# Reading an antibody interface one mutation at a time

The target is a Cupin 2 conserved barrel domain-containing protein from Thermodesulfobacteriota.

Target sequence: MSEIKSVGTMQLIDNYDALKYYPTGVEGDLAPMLHGEHLSSHAMIIPPGFYPPHSHPMELLIICVKGSCDIFQGDGSVRGVMNPGSVALVPPNAEIGQEIHGPEPCQILVMVAPTVRTREEFVAMLDKASV

Starting antibody, VH and VL, each chain numbered sequentially from its first residue: VH: QVQLKESGPGLVQPSQTLSLTCTVSGFSLTSANINWVRQATGRGLEWMGGVLYDGDTEYNSALKSRLTITRDTSKSQVFLKMHSLQSEDTATYYCARVIKYPEQGRSVITAWGQGTTVTVSS VL: DIQMTQSPASLSASLGETVTIECRASEDISNLLAWYQQKPGKSPQLLIYNAKKLKTGVPSRFSGSGSGTQYSLKINSLQSEDVASYFCQHSIKLPWTFGGGTKLELK

The predicted pose of the binder on its target:
Amino acid sequence: MSEIKSVGTMQLIDNYDALKYYPTGVEGDLAPMLHGEHLSSHAMIIPPGFYPPHSHPMELLIICVKGSCDIFQGDGSVRGVMNPGSVALVPPNAEIGQEIHGPEPCQILVMVAPTVRTREEFVAMLDKASV
Amino acid sequence: QVQLKESGPGLVQPSQTLSLTCTVSGFSLTSANINWVRQATGRGLEWMGGVLYDGDTEYNSALKSRLTITRDTSKSQVFLKMHSLQSEDTATYYCARVIKYPEQGRSVITAWGQGTTVTVSS
Amino acid sequence: DIQMTQSPASLSASLGETVTIECRASEDISNLLAWYQQKPGKSPQLLIYNAKKLKTGVPSRFSGSGSGTQYSLKINSLQSEDVASYFCQHSIKLPWTFGGGTKLELK
Repeated sequence: MSEIKSVGTMQLIDNYDALKYYPTGVEGDLAPMLHGEHLSSHAMIIPPGFYPPHSHPMELLIICVKGSCDIFQGDGSVRGVMNPGSVALVPPNAEIGQEIHGPEPCQILVMVAPTVRTREEFVAMLDKASV
Repeated sequence: QVQLKESGPGLVQPSQTLSLTCTVSGFSLTSANINWVRQATGRGLEWMGGVLYDGDTEYNSALKSRLTITRDTSKSQVFLKMHSLQSEDTATYYCARVIKYPEQGRSVITAWGQGTTVTVSS
Repeated sequence: DIQMTQSPASLSASLGETVTIECRASEDISNLLAWYQQKPGKSPQLLIYNAKKLKTGVPSRFSGSGSGTQYSLKINSLQSEDVASYFCQHSIKLPWTFGGGTKLELK
């Protein structure tokens, strides 16, 4: 059964929770969602822990949908807390560290601009790493 | 909430095989890299090896000939077996969670277990 | 293997003093250096990663510096809870190696 439905020229996923999640080896598990011409998206489930800052050349929009997560830069003096409903914009090449105190995982949706790979390419990268 | 706990024998005899278990909680082993580090009195800390989230292993070449690290992801357990024990293997053994960023060549030990002390009858 | 040379091996200081611990690598480690604090009878805990970045929750009186082969850990205004052994560790290539440690005590 396809995880992605067509609605005319639009694409629809009924529930990001029902997608297949792949281990990333870094920040928990990730499910690719939709990949368009200019934007792509994925869901993440990040277990409790300390995740040192990392950066991406793309711009990220992050929405917390469950649990909570501290986001920080540098030594952690620059920090904020994401709770369900929180939205964060991470500029290109900005470092973002995360700390999830738990006991619940933090669940986030991530939008990425620009699109840098097809959904199939992303799944292949994730699937190969999880063999 | 991230916890690692080592268990095993406190006293073993020379030439025997050491068997240690690391039980983790708060995260899945399929999403984590677990390493073993030991600390001998007066000799400091020594990285022994680890098992990656995908099941691949890495070993310190100095120990590789007698060291095996395995895991059971369904039990949240990582195992260390080391044969041919000698008195210099007396140490506190730690399991530790490592966050790796392979493209940046970075690895950070972010959490340590409590440690378990192993004495080889010296 | 990369050798990590840490100095001093032991250090006594008074409350409120500033102390510095040195760590030298036998080759360039490109700031891929961590510092760990180990209080008596406890496991090590991450203090600083990437040479200069404090782990969240670590007091700002701790700071890391250096580059290339030479690195330092500095503790400003020493507190009684800072009594511990301190270890540096590189992660640029396997095997990861640690400095010999510095035992910090109060006078």

Every structure here is modelled and every verdict on binding is computed from such models, so read each one as a prediction, not a measurement.

## 1. VL Y49F

Give a verdict on VL Y49F, set against the starting antibody: tighter, looser, or same binding? Looser, by prediction, so the incumbent stays. Y49 is a framework residue that packs against target F50, P52 and P53. The mutant's F49 has no reliably modelled contact. Phenylalanine keeps the aromatic ring and drops only the hydroxyl, so that polar group probably matters, though the contacts don't show how.

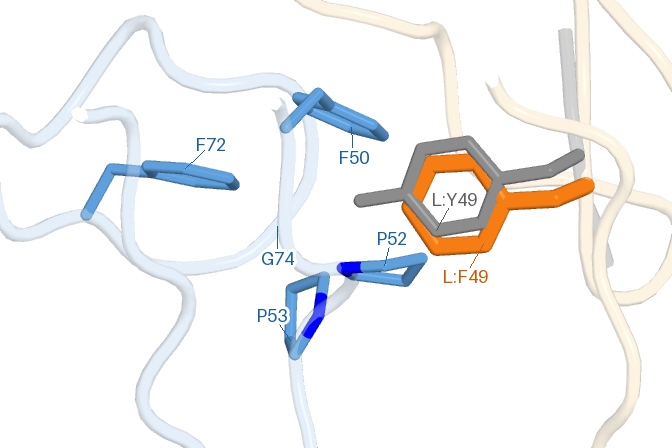
Close-up of VL Y49F near target F50, P52 and P53, with the old side chain gray, the new one orange and the target's residues blue. Dashes in these pictures mark polar contacts in a single prediction; the text goes by what most predictions agree on, which may be fewer bonds.

## 2. VH Y53Q with VL L54S

Is the mutant carrying VH Y53Q and VL L54S a poorer binder of the target than the incumbent? Yes, a poorer binder is predicted, and neither mutation is kept. In CDR-H2, Y53 packs against target T24, G25 and A129; in CDR-L2, L54 rests on target D75. Neither replacement has a contact the model can vouch for. The two changes arrive together, so the contacts can't say which one does the damage.

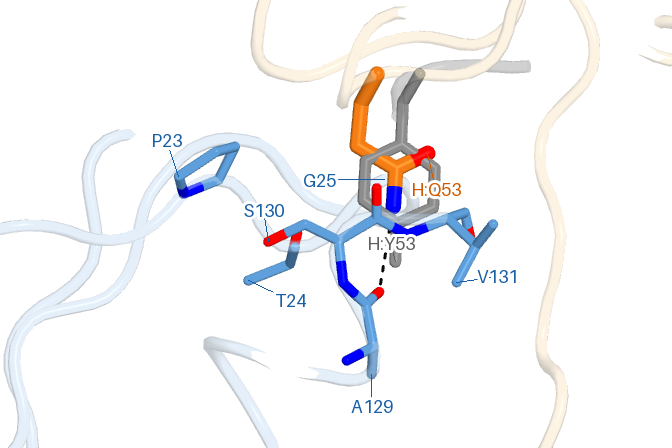
Close-up of VH Y53Q with target P23, T24, G25 and A129.

## 3. VH Y101K with VL K53H

Would VH Y101K plus VL K53H likely compromise the antibody's hold on the target? Yes, severely, according to the prediction, and the incumbent remains. Y101, in CDR-H3, packs on target V26, P52 and H54 and hydrogen-bonds to the backbone of P52. K53, in CDR-L2, forms a salt bridge with target E95. Both sets of contacts lose their reliable footing. A charge in place of Y101's aromatic ring is a plausible problem, but the pair leaves the blame unassigned.

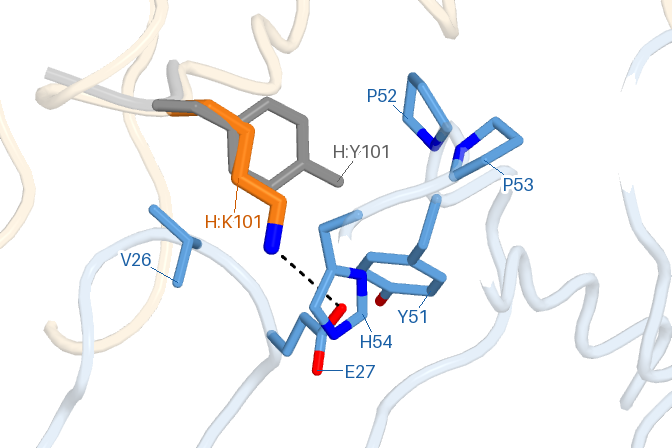
Close-up of VH Y101K with target V26, P52 and H54.

## 4. VH T30R with VH V108I

Do VH T30R and VH V108I together hurt or help binding to the target? They help, the prediction says, and both are carried forward in a new incumbent. In CDR-H1, T30 only grazes target P23, and R30 does no more. In CDR-H3, V108 packs on target P52, and I108 does the same. Isoleucine's slightly larger nonpolar side chain may suit the proline better, but nothing here separates its effect from that of R30.

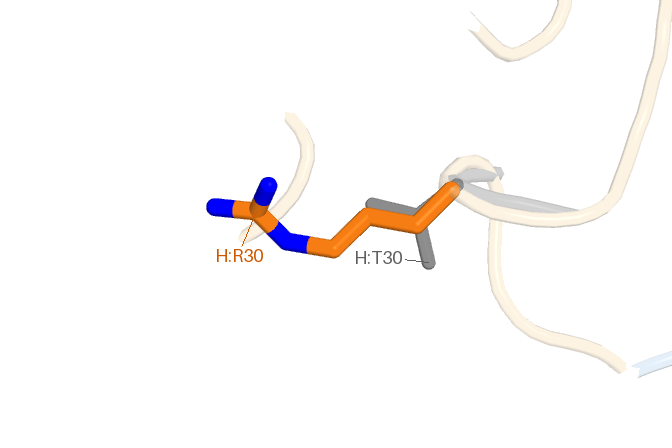
Close-up of VH T30R, with no target residue close enough to be drawn.

## 5. VH Y53T and Y101D with VL Y49R and L54H

How does the mutant with VH Y53T, VH Y101D, VL Y49R and VL L54H compare with the incumbent? It probably underperforms by a wide margin, and all four mutations are dropped. Y53 covers target P23, T24, G25 and A129; Y101 holds V26, P52 and H54; Y49 packs on F50, P52 and P53; L54 lightly meets D75. None of the replacements has a dependable contact. New charges at 101 and 49, where much of the target surface is nonpolar, may contribute, but four simultaneous changes can't be untangled.

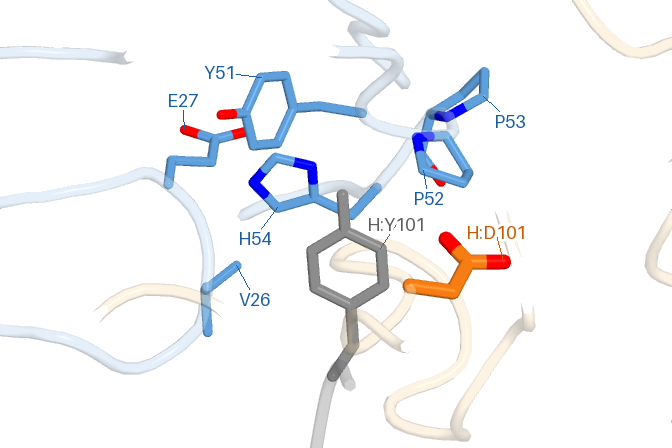
Close-up of VH Y101D, laid onto the earlier design's pose, with target V26, P52 and H54.

## 6. VH I108F with VL K55N

Suppose you are deciding whether to order the mutant with VH I108F and VL K55N: does it bind better or worse than the incumbent? Far worse, by prediction, so the incumbent stands. I108 packs on target P52 from CDR-H3, while K55 packs on target F50 from CDR-L2. Neither new side chain is placed with confidence. One mutation adds bulk and the other removes length, so a poor fit in size is a reasonable guess, with no telling which change weighs more.

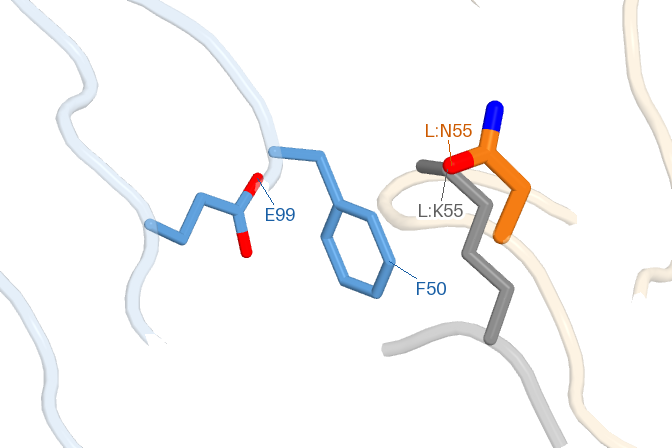
Close-up of VL K55N with target F50 and E99.

## 7. VH Y53F, R97K, I99G and I108L

What is the verdict on VH Y53F, R97K, I99G and I108L combined: tighter, looser, or same binding? Much looser, the prediction says, and none is kept. Y53 packs on target P23, T24, G25 and A129. In CDR-H3, R97 hydrogen-bonds to target Y51 and to the backbone of P48, I99 packs on Y51 and P52, and I108 packs on P52. No replacement keeps a trustworthy contact. Glycine has no side chain to pack with, which likely costs something at 99, but the other three mutations remain suspects.

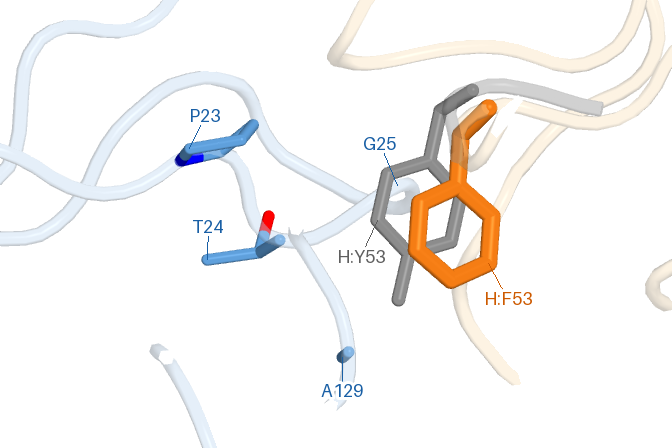
Close-up of VH Y53F, laid onto the earlier design's pose, with target P23, T24, G25 and A129.

## 8. VH Y101L

Is the VH Y101L mutant a poorer binder of the target than the incumbent? No, the prediction makes it about equivalent, and the incumbent keeps Y101. The tyrosine touches target V26, P52 and H54 and hydrogen-bonds to the backbone of P52; L101 keeps only the packing on H54. Nearby, VH Q104 also loses its packing on H54 and its hydrogen bond to the backbone of S55. The contacts don't explain why so much loss costs so little.

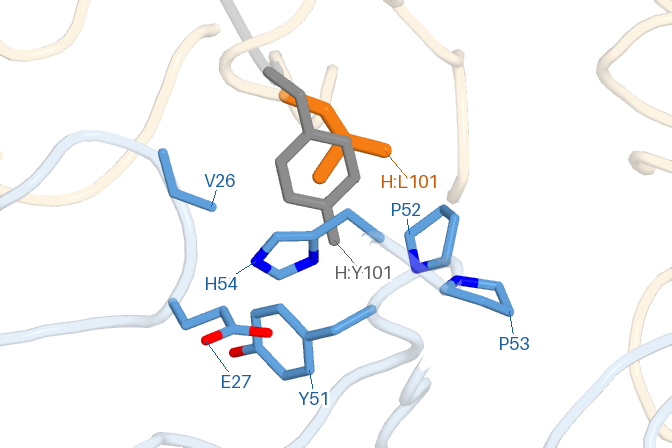
Close-up of VH Y101L with target V26, P52 and H54.

## 9. VH S31N with VH T110V

Would VH S31N plus VH T110V likely compromise the antibody's hold on the target? Unlikely; the hold is predicted to tighten, and both mutations join the new incumbent. In CDR-H1, S31 packs on target G28 and hydrogen-bonds to D29. N31 keeps both, adds packing on P23 and gains hydrogen bonds to the backbone of T24 and G25. V110, in CDR-H3, still packs on F50 and P52 as T110 does. Asparagine's larger polar side chain probably helps, even though VH N33 and R97 each lose a hydrogen bond, but the pair is untested separately.

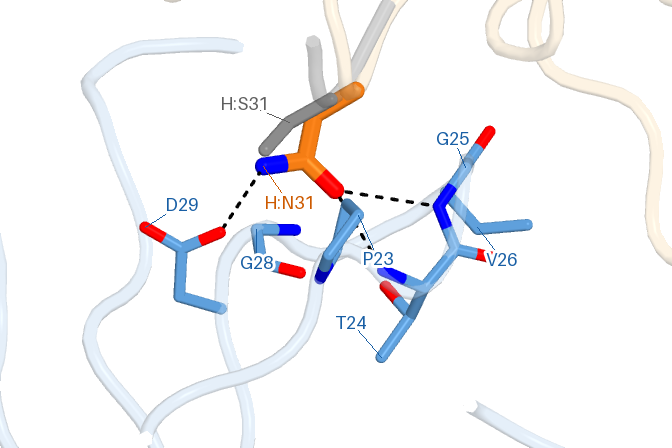
Close-up of VH S31N with target P23, T24, G25, G28 and D29.

## 10. VH V110W with VL T56W

Do VH V110W and VL T56W hurt or help binding to the target? They hurt it badly, by prediction, and the incumbent is unchanged. V110 packs on target F50 and P52. T56, in CDR-L2, packs on F50, F72 and R79 and hydrogen-bonds to E99. Neither tryptophan has a reliable contact. Tryptophan is far larger than valine or threonine, so crowding is a likely cause, at one position or both.

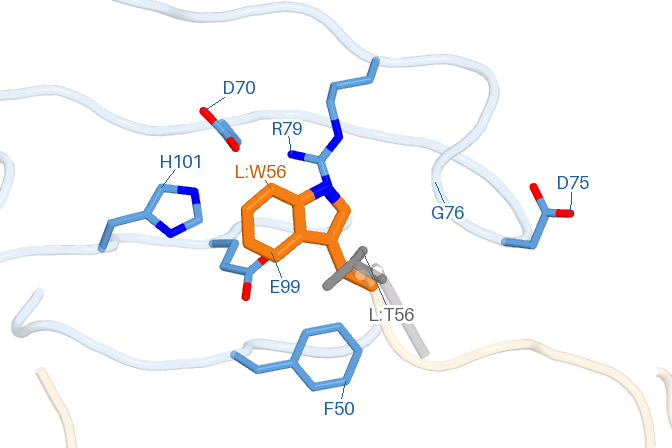
Close-up of VL T56W, laid onto the earlier design's pose, with target F50, R79 and E99.

## 11. VH Y53N

How does the VH Y53N mutant compare with the incumbent? It probably outperforms it, and N53 is carried forward. Y53 now packs on target T24 and G25, while N53 touches only G25. Around it, N31 gains a hydrogen bond to the backbone of G28 and R97 gains one to the backbone of V26, while R30 loses a salt bridge with D29. The smaller side chain may let its neighbors settle better, which would explain a gain despite less direct packing.

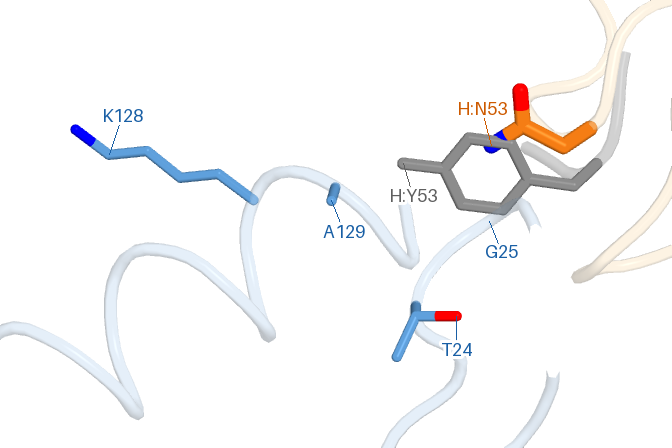
Close-up of VH Y53N with target T24, G25 and A129.

## 12. VH R97P with VL Y49W

If you were choosing whether to order the mutant with VH R97P and VL Y49W, would it bind better or worse than the incumbent? Much worse, the prediction says, so neither change is kept. R97 hydrogen-bonds to the backbone of target V26, and Y49 packs on F50 and P53. Both contacts lose their confident placement. Proline's side chain cannot form a hydrogen bond like arginine's, a probable cost, though the bulkier W49 may share the blame.

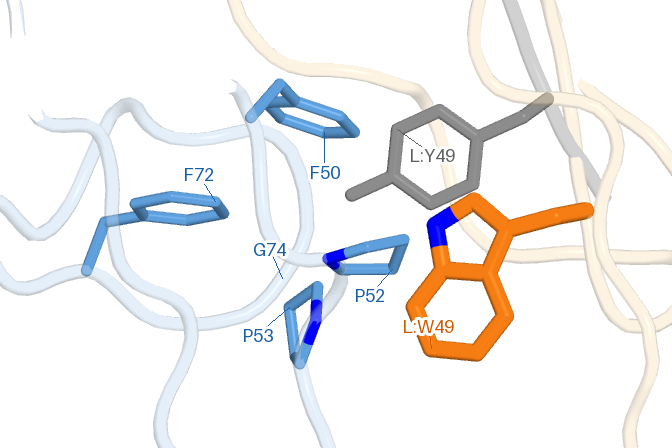
Close-up of VL Y49W with target F50, P52 and P53.

## 13. VH R97L with VH I99P

What is the verdict on VH R97L with VH I99P: tighter, looser, or same binding? Far looser, by prediction, and the incumbent holds. R97 again supplies the hydrogen bond to the backbone of target V26, and I99 packs on V26, Y51 and P52. The mutant shows neither with any certainty. Leucine is nonpolar and cannot replace the hydrogen bond, which may matter, but the change at 99 is inseparable from it.

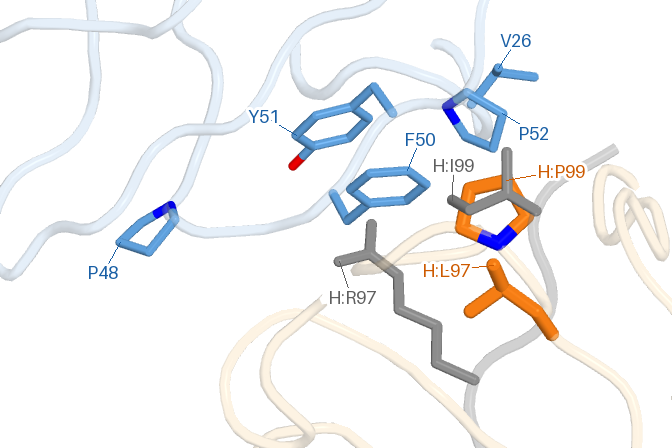
Close-up of VH R97L and I99P with target V26, Y51 and P52.

## 14. VH L52D and D54N with VL L32Y and K53S

Is the mutant with VH L52D, VH D54N, VL L32Y and VL K53S a poorer binder than the incumbent? No, it is predicted to be a better one, and all four mutations are carried forward. Position 52 in CDR-H2 and position 32 in CDR-L1 have no steady target contact before or after. D54 lightly meets target A129 and V131; N54 meets only A129. K53 gives up its salt bridge with E95, and S53 packs on D75 instead. The contacts don't account for the gain, and no single mutation can claim it.

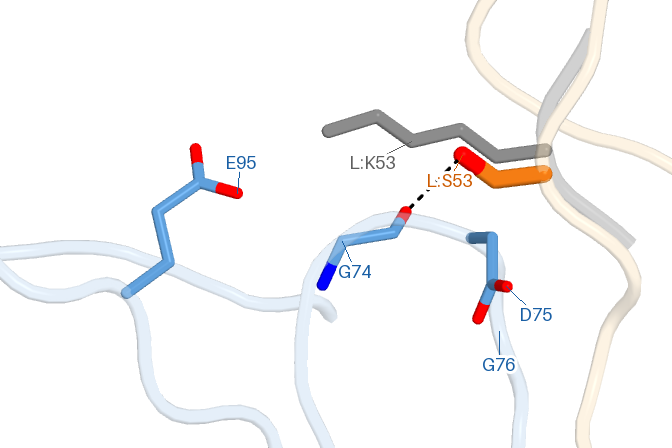
Close-up of VL K53S with target D75 and E95.

## 15. VH N31Y with VL K55V

Would VH N31Y plus VL K55V likely compromise the antibody's hold on the target? Yes, drastically, by prediction, and both are rejected. N31 packs on target P23, G25 and G28, and hydrogen-bonds to D29 and to the backbone of T24, G25 and G28. K55 packs on F50. Neither replacement is confidently placed. Tyrosine is much bulkier than asparagine and lacks its amide, so it probably cannot keep that network, although V55 may also contribute.

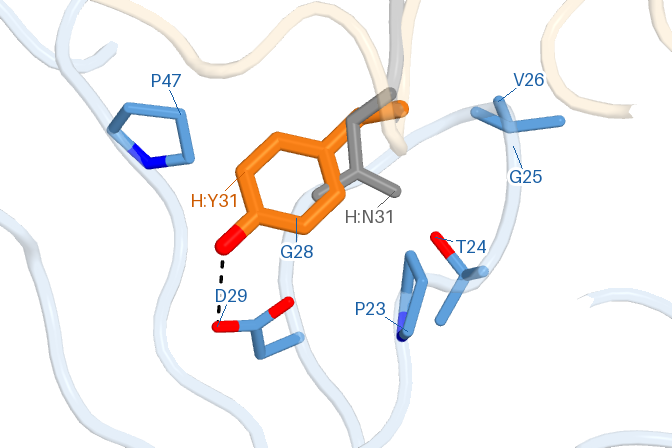
Close-up of VH N31Y with target P23, T24, G25, G28 and D29.

## The best design

The overall best is the mutant from trial 14. It carries VH T30R, S31N, L52D, Y53N, D54N, V108I and T110V, with VL L32Y and K53S, and is predicted to bind far better than the starting antibody.

Final antibody, VH and VL: VH: QVQLKESGPGLVQPSQTLSLTCTVSGFSLRNANINWVRQATGRGLEWMGGVDNNGDTEYNSALKSRLTITRDTSKSQVFLKMHSLQSEDTATYYCARVIKYPEQGRSIIVAWGQGTTVTVSS VL: DIQMTQSPASLSASLGETVTIECRASEDISNYLAWYQQKPGKSPQLLIYNAKSLKTGVPSRFSGSGSGTQYSLKINSLQSEDVASYFCQHSIKLPWTFGGGTKLELK

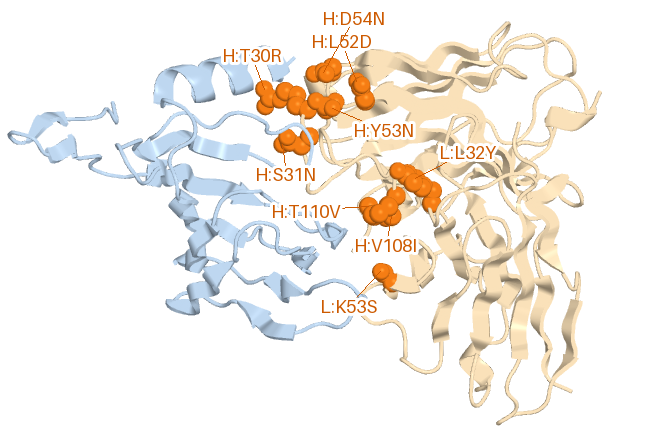
The whole final complex, with the target pale blue, the binder pale orange and the side chains that differ from the start shown as orange spheres.

## What this target wants from a binder

The predictions favor two matched surfaces. Against the target loop from P23 to G28, and D29 beside it, they favor compact polar side chains from VH: asparagine at 31, which reaches several backbone groups, and asparagine at 53, the one gain that a single mutation isolates. Arginine at 97 is worth keeping, since lysine, proline and leucine all appear only in mutants that lose badly, though always with other changes.

Against target F50, P52 and P53, the predictions favor nonpolar packing of moderate size: isoleucine at VH 99 and 108, and valine at VH 110. VL Y49 deserves protection, because even the mild change to phenylalanine loses on its own. VL K55 and T56 also look best left alone, on less certain evidence.

VH 101 tolerates leucine about as well as tyrosine, but both mutants that place a charge there fare far worse, in company with other mutations. VL 53 can apparently give up its salt bridge, at least alongside the other changes of trial 14. The things to avoid are tryptophan at VH 110 or VL 56, glycine or proline at VH 99, and tyrosine at VH 31, each a caution drawn from combined mutations.